Interviewer: The target is the bacterial sulfur carrier protein ThiS: MRIQLNGQPYDLPAEVDTVERLIQHLQLERRIVVVEHNRRVLEKEDHASAVLREGDALEIVHFVGGG

The starting binder is an antibody Fv: VH: QVQLQQSGPRLVRPSQTLSLTCAISGDSITSGYNLLSWIRQSPSRGLEWLGRTIVRVPGSNDYAVSVKSRITVNPDTSRNQFTLQLNSVTPEDTALYYCARDVSRPNQPSSSYWGQGTLVTVSS VL: QSALTQPASVSGSPGQSITISCTGTSSNVGGYEEVSWYQQHPDKAPKVLLYDVSKRPSGVSSRFSGSKSGNTASLTISGLQAEDQADYHCSSLDSSKGWVFGGGTKLTVL

In silico complex, binder last:
């Protein structure tokens, strides 16, 4: 499956089919991130139920500093 | 240039509510994801994170355990500012208070800005 | 007592390199990439030097570098200059406390 990740084409294994699995695949489960899935911001509780599909747009946003 | 300008009282009596404001100029706190924080500093405790919120992210408030029962951080998008409210203060809340803004946008470098600091004394 | 341990002071001469350590636990420095360093001159707000262990914000000199091994993060300042004389603080995300800071290190440039 190919998605757009932070504006770039990104190929995913077939088993990486939710936002939660994408976060694990990217090794980001221990980081503070904001996820936009198809231009909609997700709460952390929604990651497991957000299904990834071919051509989906994902933005993963990180922060500087100690906030 | 983005700047954070702090305002609020310098003296607060014990048991009252400490309220501080951080006004942002040069950019909107609704542009991108804005992580808005309060940090304080004292000689005895050093730097201490108090809490934050992320504008446009529901349920994103997070507070230090030591103040969680007494603190609120609120954005005010119409005035491009955010506030700290700390209830039931004691002299141990005497410190130099800083606001901070961390902004992130998809596919852009993140940036971090701090206010000038407000010294707050809690005393009778 | 600070959650993260830093030396109280370090010193160096102009042109030298110095390293400041920041030791935490697996619940913070050892477990998270959100480890930051701040420079604070007298009567000024802290300024971010490094975030995510080793990343520099725009406008921060490449003389400042960072690394992490196990539960210890390190800030290295190369080509030490007089204006580097300041307090330096580390911080880390913590699994239960939110964000935690070190006690600070006073750098003296001789």
């Amino acid at each position: 499956m190919r998605i757009q990740l932070n504006g770039q084409p990104y190929d995913l294994p077939a088993e990486v089919d939710t936002v939660e699995r994408l976060i694990q695949h990217l090794q980001l489960e221990r980081r503070i991130v904001v996820v936009e899935h198809n231009r909609r911001v997700l709460e952390k509780e929604d990651h497991a139920s957000a299904v990834l599909r071919e051509g989906d747009a994902l933005e993963i946003v990180h922060f500087v500093g100690g906030g | 240039q983005v700047q954070l300008q702090q305002s609020g009282p310098r003296l607060v009596r014990p048991s009252q509510t400490l309220s501080l404001t951080c006004a942002i100029s040069g950019d909107s706190i609704t542009s991108g994801y804005n992580l808005l924080s309060w940090i304080r500093q004292s000689p005895s405790r050093g730097l201490e994170w108090l809490g934050r919120t992320i504008v446009r992210v529901p349920g994103s408030n997070d507070y230090a355990v030591s103040v969680k029962s007494r603190i609120t951080v609120n954005p005010d998008t119409s005035r491009n500012q955010f506030t700290l409210q700390l209830n039931s203060v004691t002299p141990e809340d005497t410190a130099l208070y800083y606001c901070a803004r961390d902004v992130s946008r998809p596919n852009q470098p993140s940036s971090s800005y701090w206010g000038q600091g407000t010294l707050v004394t809690v005393s009778s | 007592q600070s959650a993260l341990t830093q030396p109280a002071s370090v010193s160096g001469s102009p042109g030298q390199s110095i390293t400041i350590s920041c030791t935490g636990t697996s619940s913070n420095v050892g477990g998270y990439e959100e480890v930051s360093w701040y420079q604070q001159h007298p009567d000024k707000a802290p300024k971010v030097l490094l975030y995510d262990v080793s990343k520099r914000p725009s406008g921060v000199s490449s003389r400042f570098s960072g690394s992490k091994s196990g539960n210890t993060a390190s800030l290295t300042i190369s080509g030490l200059q007089a204006e580097d004389q300041a307090d330096y603080h580390c911080s880390s995300l913590d699994s239960s406390k939110g964000w935690v800071f070190g006690g600070g290190t006073k750098l003296t440039v001789l």

Where does it sit?

Designer: Over the target's strand residues Val34, Glu36 and Val61, its Arg30 to Ile32 loop, and its tail, Phe63 to Gly67. Binder residues carry HC or LC for heavy or light chain, numbered sequentially along each; unprefixed residues are the target's. Every structure and change in binding here is predicted, not measured.

Interviewer: True or false: threonine in place of HC Pro58 weakens binding relative to the parent, the best design so far.

Designer: False; predicted binding is roughly equal, and the parent stays. Either residue only grazes Glu43 from CDR-H2, so little seems at stake.

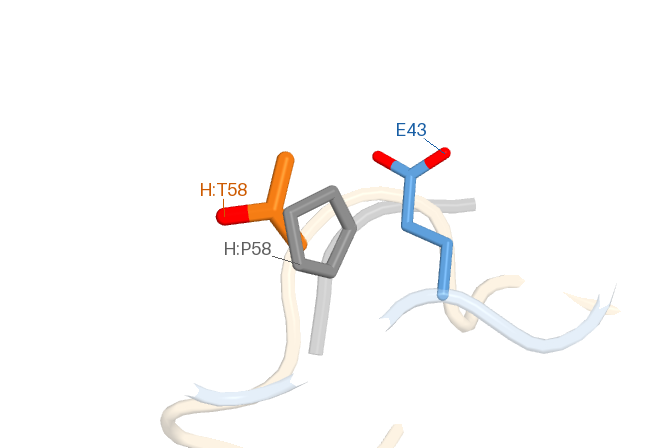
Threonine in place of HC Pro58 near Glu43, with the old side chain gray, the new orange and the target blue. Only one of the repeated predictions is pictured each time, with dashes for its possible hydrogen bonds; the description keeps to bonds found in a majority of the models.

Interviewer: How does leucine in place of HC Asp102, with lysine in place of HC Arg105, stack up?

Designer: Ahead in the predictions, so both CDR-H3 edits carry forward. The aspartate only skims the tail, whereas leucine packs against Phe63 and Val64, plausibly suiting that nonpolar surface better than a charge. Neither residue at HC 105 makes steady contact, though the edits are not separated.

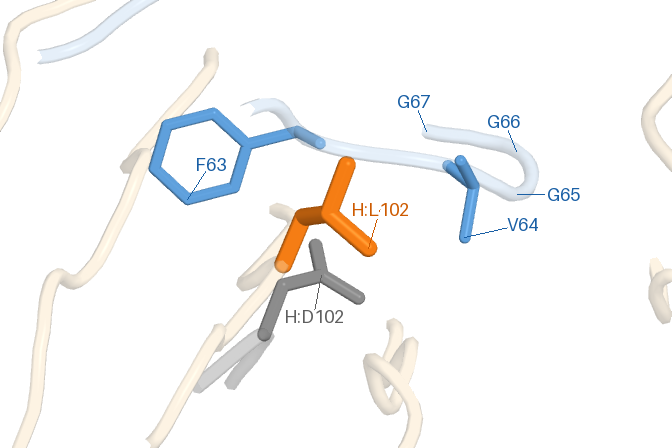
Leucine in place of HC Asp102, beside Phe63 to Gly67.

Interviewer: My colleague expects poorer binding from isoleucine in place of HC Leu102 with leucine in place of LC Trp99. Do you?

Designer: No, predicted binding is far stronger, making this the parent. Isoleucine keeps Phe63 but releases Val64; the smaller CDR-L3 residue keeps Gly67 but releases Gly66. HC Ser110 and LC Glu34 gain hydrogen bonds to the backbones of His62 and Gly66, respectively. Together the edits may let the tail settle better.

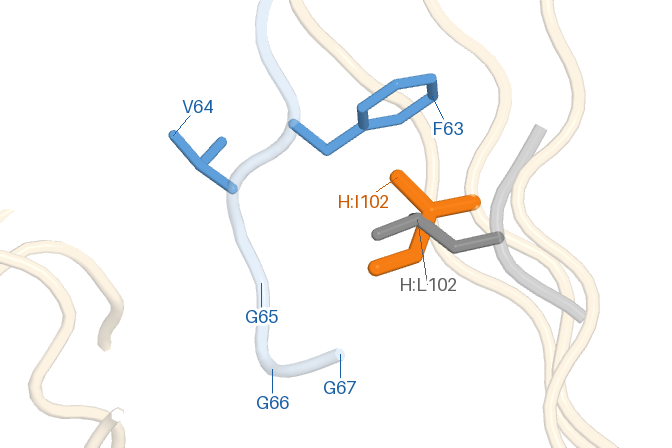
Isoleucine in place of HC Leu102, beside Phe63 to Gly67.

Interviewer: True or false: histidine in place of HC Leu35, with methionine in place of LC Glu34, loosens binding.

Designer: True, greatly, in the predictions. The parent's leucine lies against Ile32, Phe63 and Gly67, while its glutamate forms a salt bridge with Arg31 and hydrogen bonds to the tail. Polar histidine may suit that nonpolar patch poorly, but the variant has no reliable pose to inspect.

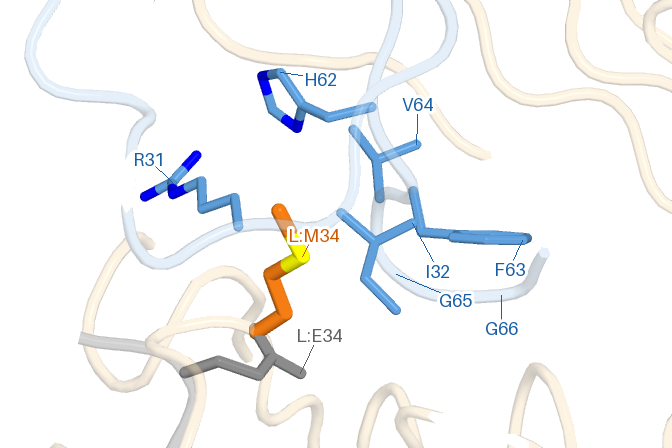
Methionine in place of LC Glu34, with Arg31, Ile32 and His62 to Gly66.

Interviewer: Where does phenylalanine in place of HC Pro58, with threonine in place of HC Ile102, stand?

Designer: Behind the parent in computed binding. The positions still meet Glu43 and Phe63, respectively, though LC Gly31 loses its backbone hydrogen bond to Arg30. Threonine's hydroxyl may be a poor neighbor for Phe63, but either edit could be responsible.

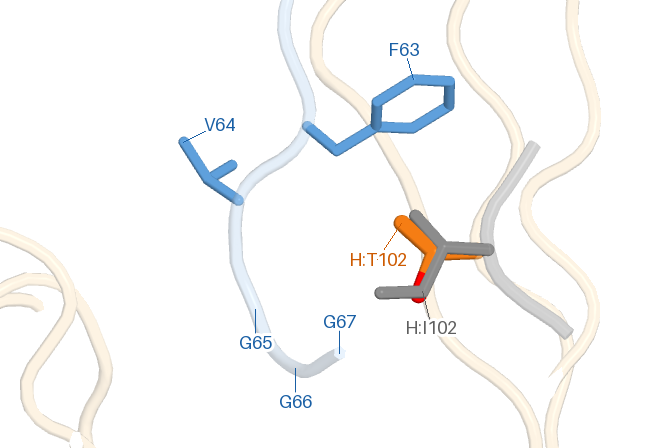
Threonine in place of HC Ile102, beside Phe63 to Gly67.

Interviewer: Would my colleague be right to expect weaker binding from phenylalanine in place of HC Tyr33 and glycine in place of HC Ser104?

Designer: Yes, it is predicted to be far weaker. Without its hydroxyl, the CDR-H1 ring loses the hydrogen bond to Glu36. Glycine still bonds to the His62 backbone but gives up serine's packing against Val61 and Phe63. The binder shifts, suggesting these side chains help position it.

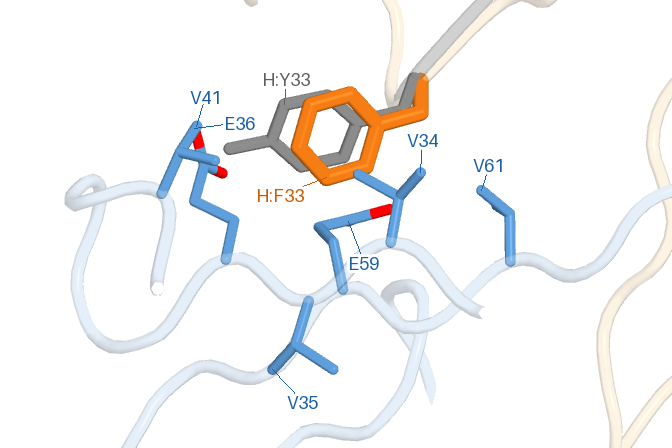
Phenylalanine in place of HC Tyr33 near Val34, Glu36, Val41 and Val61, with the old binder laid onto the new pose.

Interviewer: True or false: leucine in place of HC Ile102, with alanine in place of LC Gly31, reduces binding.

Designer: True, by a large predicted margin. In the parent, isoleucine meets Phe63 and the CDR-L1 glycine's backbone bonds to Arg30; the variant cannot be placed with confidence. An earlier parent accommodates leucine here, so I suspect the alanine, although this step does not isolate it.

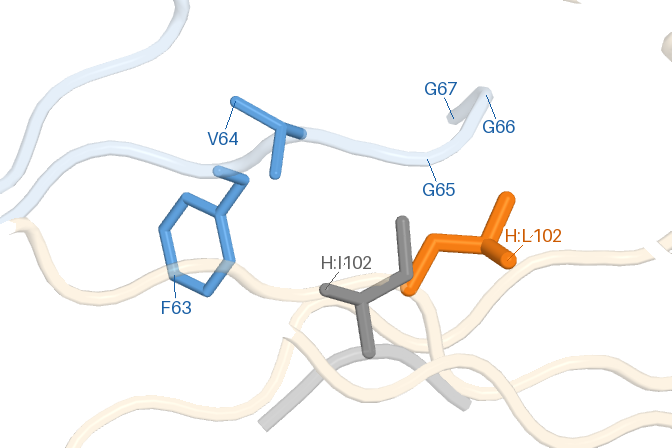
Leucine in place of HC Ile102 beside Phe63 to Gly67, with the variant laid onto the parent's pose.

Interviewer: How does serine in place of HC Thr30, with tyrosine in place of LC Glu34, compare?

Designer: It is predicted to trail the parent. Tyrosine rests against Arg31 without a salt bridge, and bonds to the backbone of Phe63 instead of Gly65 and Gly66. Its bulk may fit awkwardly beside the tail. HC 30 makes no lasting contact either way.

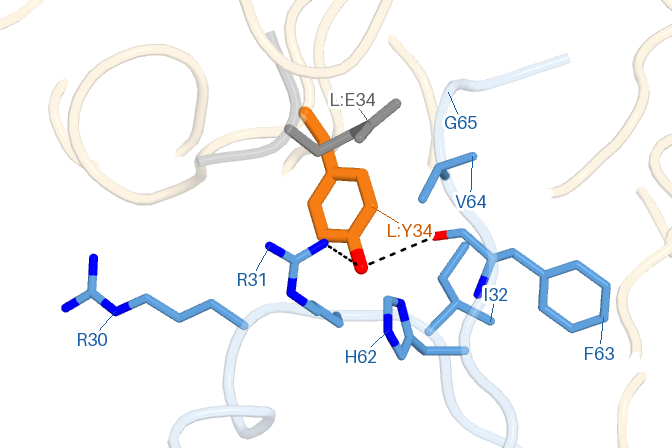
Tyrosine in place of LC Glu34, with Arg30 to Ile32 and His62 to Gly65.

Interviewer: My colleague thinks alanine in place of HC Ser104, with isoleucine in place of LC Leu93, costs affinity. Your opinion?

Designer: The predictions agree. Isoleucine gains packing against Ile32 and Phe63, but alanine loses serine's hydrogen bond to the His62 backbone. The pose moves, and HC Tyr33 leaves Val34 and Glu36 for Asn6. The added nonpolar contact apparently does not compensate.

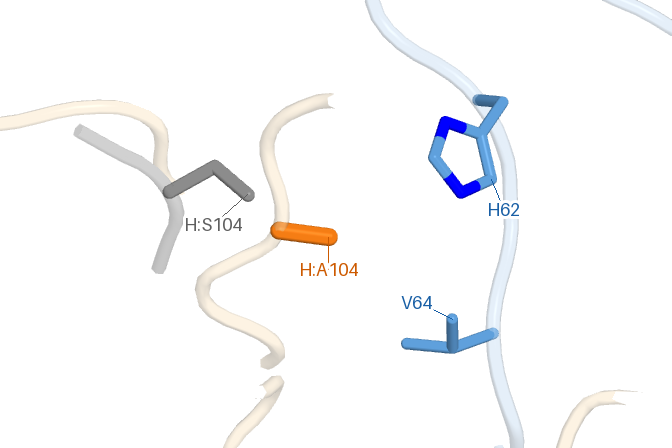
Alanine in place of HC Ser104 near His62 and Val64, with the old binder laid onto the new pose.

Interviewer: True or false: alanine in place of HC Ser104, now with tryptophan in place of LC Leu99, weakens binding.

Designer: True; modelled binding falls sharply. Alanine keeps Phe63 but loses Val61 and the His62 bond. Tryptophan adds contact with Ile32 and Gly66, yet the bonds from HC Ser110 to His62 and LC Glu34 to Gly65 disappear. The large ring may unsettle the tail, compounding the missing hydroxyl.

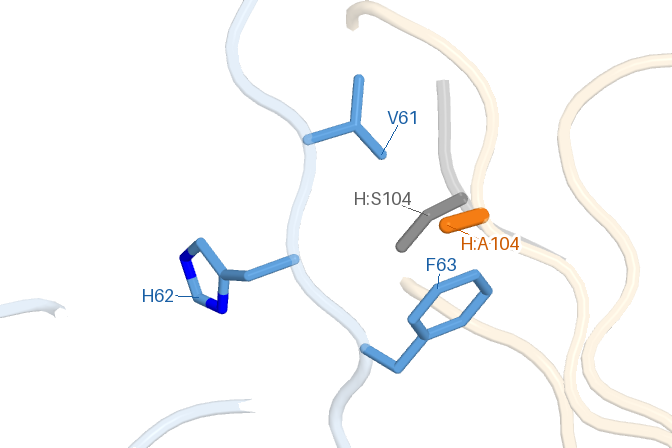
Alanine in place of HC Ser104, beside Val61, His62 and Phe63.

Interviewer: How does arginine in place of HC Leu35, with lysine in place of HC Arg56, fare?

Designer: Far behind the parent, by prediction, with no trustworthy pose. HC Arg56 only brushes Glu36 and Val41 in the parent, so the likelier cause is a long, charged side chain where leucine meets Ile32 and Phe63.

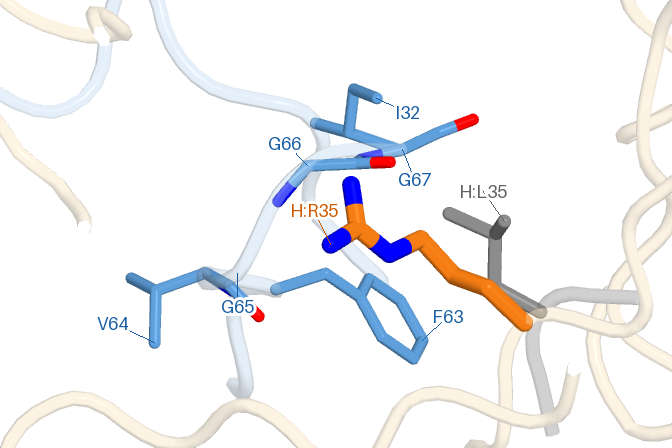
Arginine in place of HC Leu35 near Ile32 and Phe63 to Gly67, with the variant laid onto the parent's pose.

Interviewer: Does asparagine in place of HC Ser112 weaken binding, as my colleague suspects?

Designer: No, predicted binding is stronger, and this becomes the parent. Like serine, asparagine only grazes the tail, so its own contacts explain little. The effect may be indirect: HC Arg52 and LC Tyr38 gain hydrogen bonds to the backbones of Gly67 and Gly65, respectively, while LC Glu34 loses its bond to Gly66.

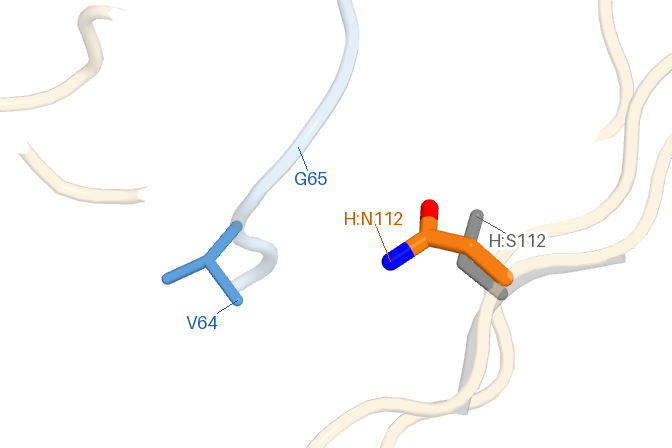
Asparagine in place of HC Ser112, beside Val64 and Gly65.

Interviewer: True or false: glutamate in place of HC Gln108, with alanine in place of LC Glu34, loosens binding.

Designer: False; it is predicted to tighten, and both edits carry forward. Alanine gives up the Arg31 salt bridge and the tail contacts, while HC 108 has no steady partner before or after, so contacts do not explain the gain. Perhaps burying the LC glutamate costs more than its bonds repay, but neither edit is isolated.

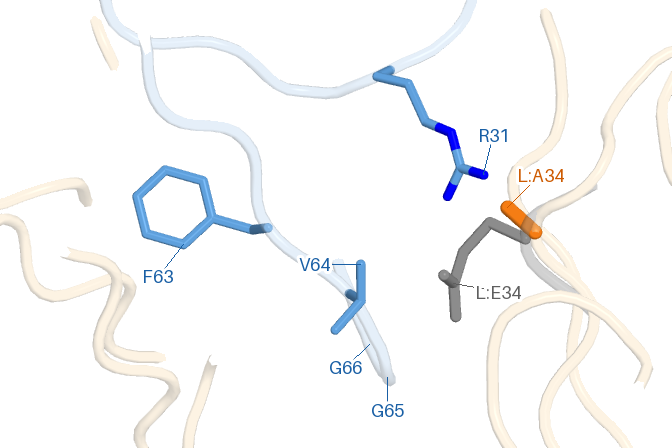
Alanine in place of LC Glu34, with Arg31 and Phe63 to Gly66.

Interviewer: How does asparagine in place of HC Ile54, with aspartate in place of HC Asn107, stack up?

Designer: Far behind in predicted binding, and its placement is uncertain. The parent's isoleucine presses on Phe63, and HC Asn107 bonds to the Asn6 backbone. One edit makes a nonpolar contact polar, and the other removes a side-chain hydrogen bond donor; either could matter.

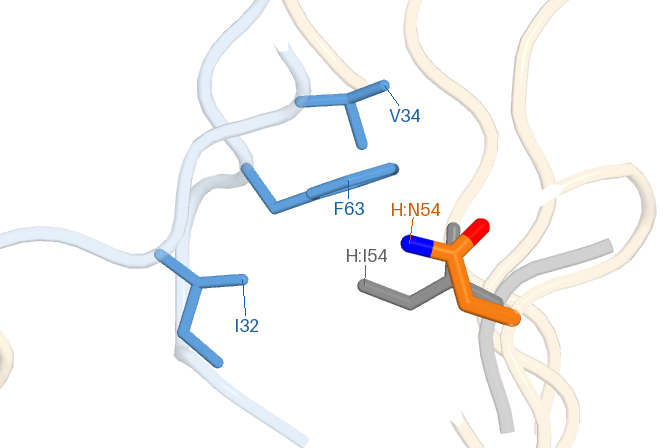
Asparagine in place of HC Ile54, near Ile32, Val34 and Phe63.

Interviewer: My colleague expects poorer binding from leucine in place of LC Gly31. Is that so?

Designer: Yes, far poorer in the predictions. The backbone bond to Arg30 goes, as does LC Tyr38's bond to Gly65, and leucine hardly reaches Arg30. Glycine may permit a loop shape that larger residues resist, which also fits the earlier step with alanine here.

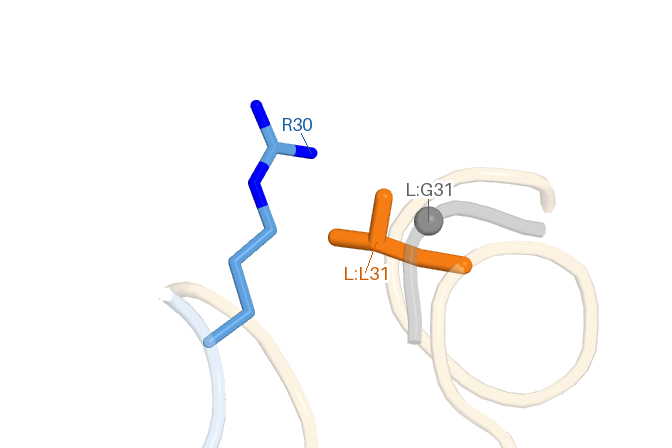
Leucine in place of LC Gly31, beside Arg30.

Interviewer: Which design comes out best overall?

Designer: The one carrying HC Ile102, HC Lys105, HC Glu108, HC Asn112, LC Ala34 and LC Leu99. It is predicted to bind far better than the start, with a confidently modelled interface. Its sequence is: VH: QVQLQQSGPRLVRPSQTLSLTCAISGDSITSGYNLLSWIRQSPSRGLEWLGRTIVRVPGSNDYAVSVKSRITVNPDTSRNQFTLQLNSVTPEDTALYYCARIVSKPNEPSSNYWGQGTLVTVSS VL: QSALTQPASVSGSPGQSITISCTGTSSNVGGYEAVSWYQQHPDKAPKVLLYDVSKRPSGVSSRFSGSKSGNTASLTISGLQAEDQADYHCSSLDSSKGLVFGGGTKLTVL

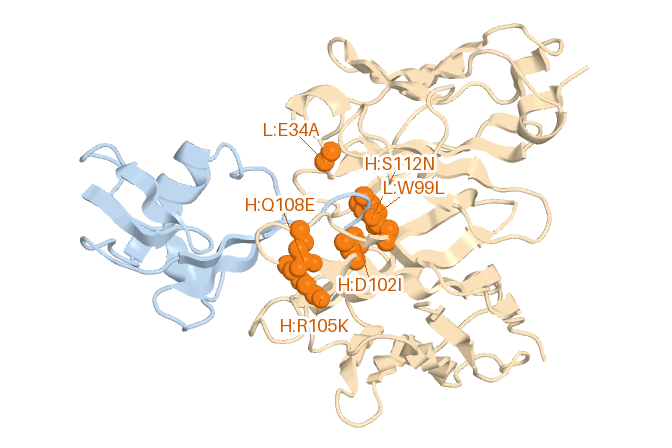
The whole final complex, with the target pale blue, the binder pale orange and side chains that differ from the start as orange spheres.

Interviewer: So what does this target want from a binder?

Designer: The predictions favor aliphatic side chains around Phe63, supplied by HC Leu35, HC Ile54 and HC Ile102, with leucine rather than tryptophan at LC 99 beside the terminal glycines. They favor well-placed hydrogen bonds: HC Tyr33's hydroxyl to Glu36, HC Ser104 and HC Asn107 to the backbones of His62 and Asn6, and HC Arg52 and LC Tyr38 to the tail's backbone, apparently helped by asparagine at HC 112. At the arginine loop, they favor glycine at LC 31 and accept a small residue at LC 34, with LC Asp52 pairing with Arg31.

They argue against polar or charged replacements around Phe63, removing the hydroxyls at HC 33 and HC 104, and bulk at LC 31 or LC 34. Most of this is inferred from paired edits; the preferences for HC Asn112 and LC Gly31 rest on edits made alone.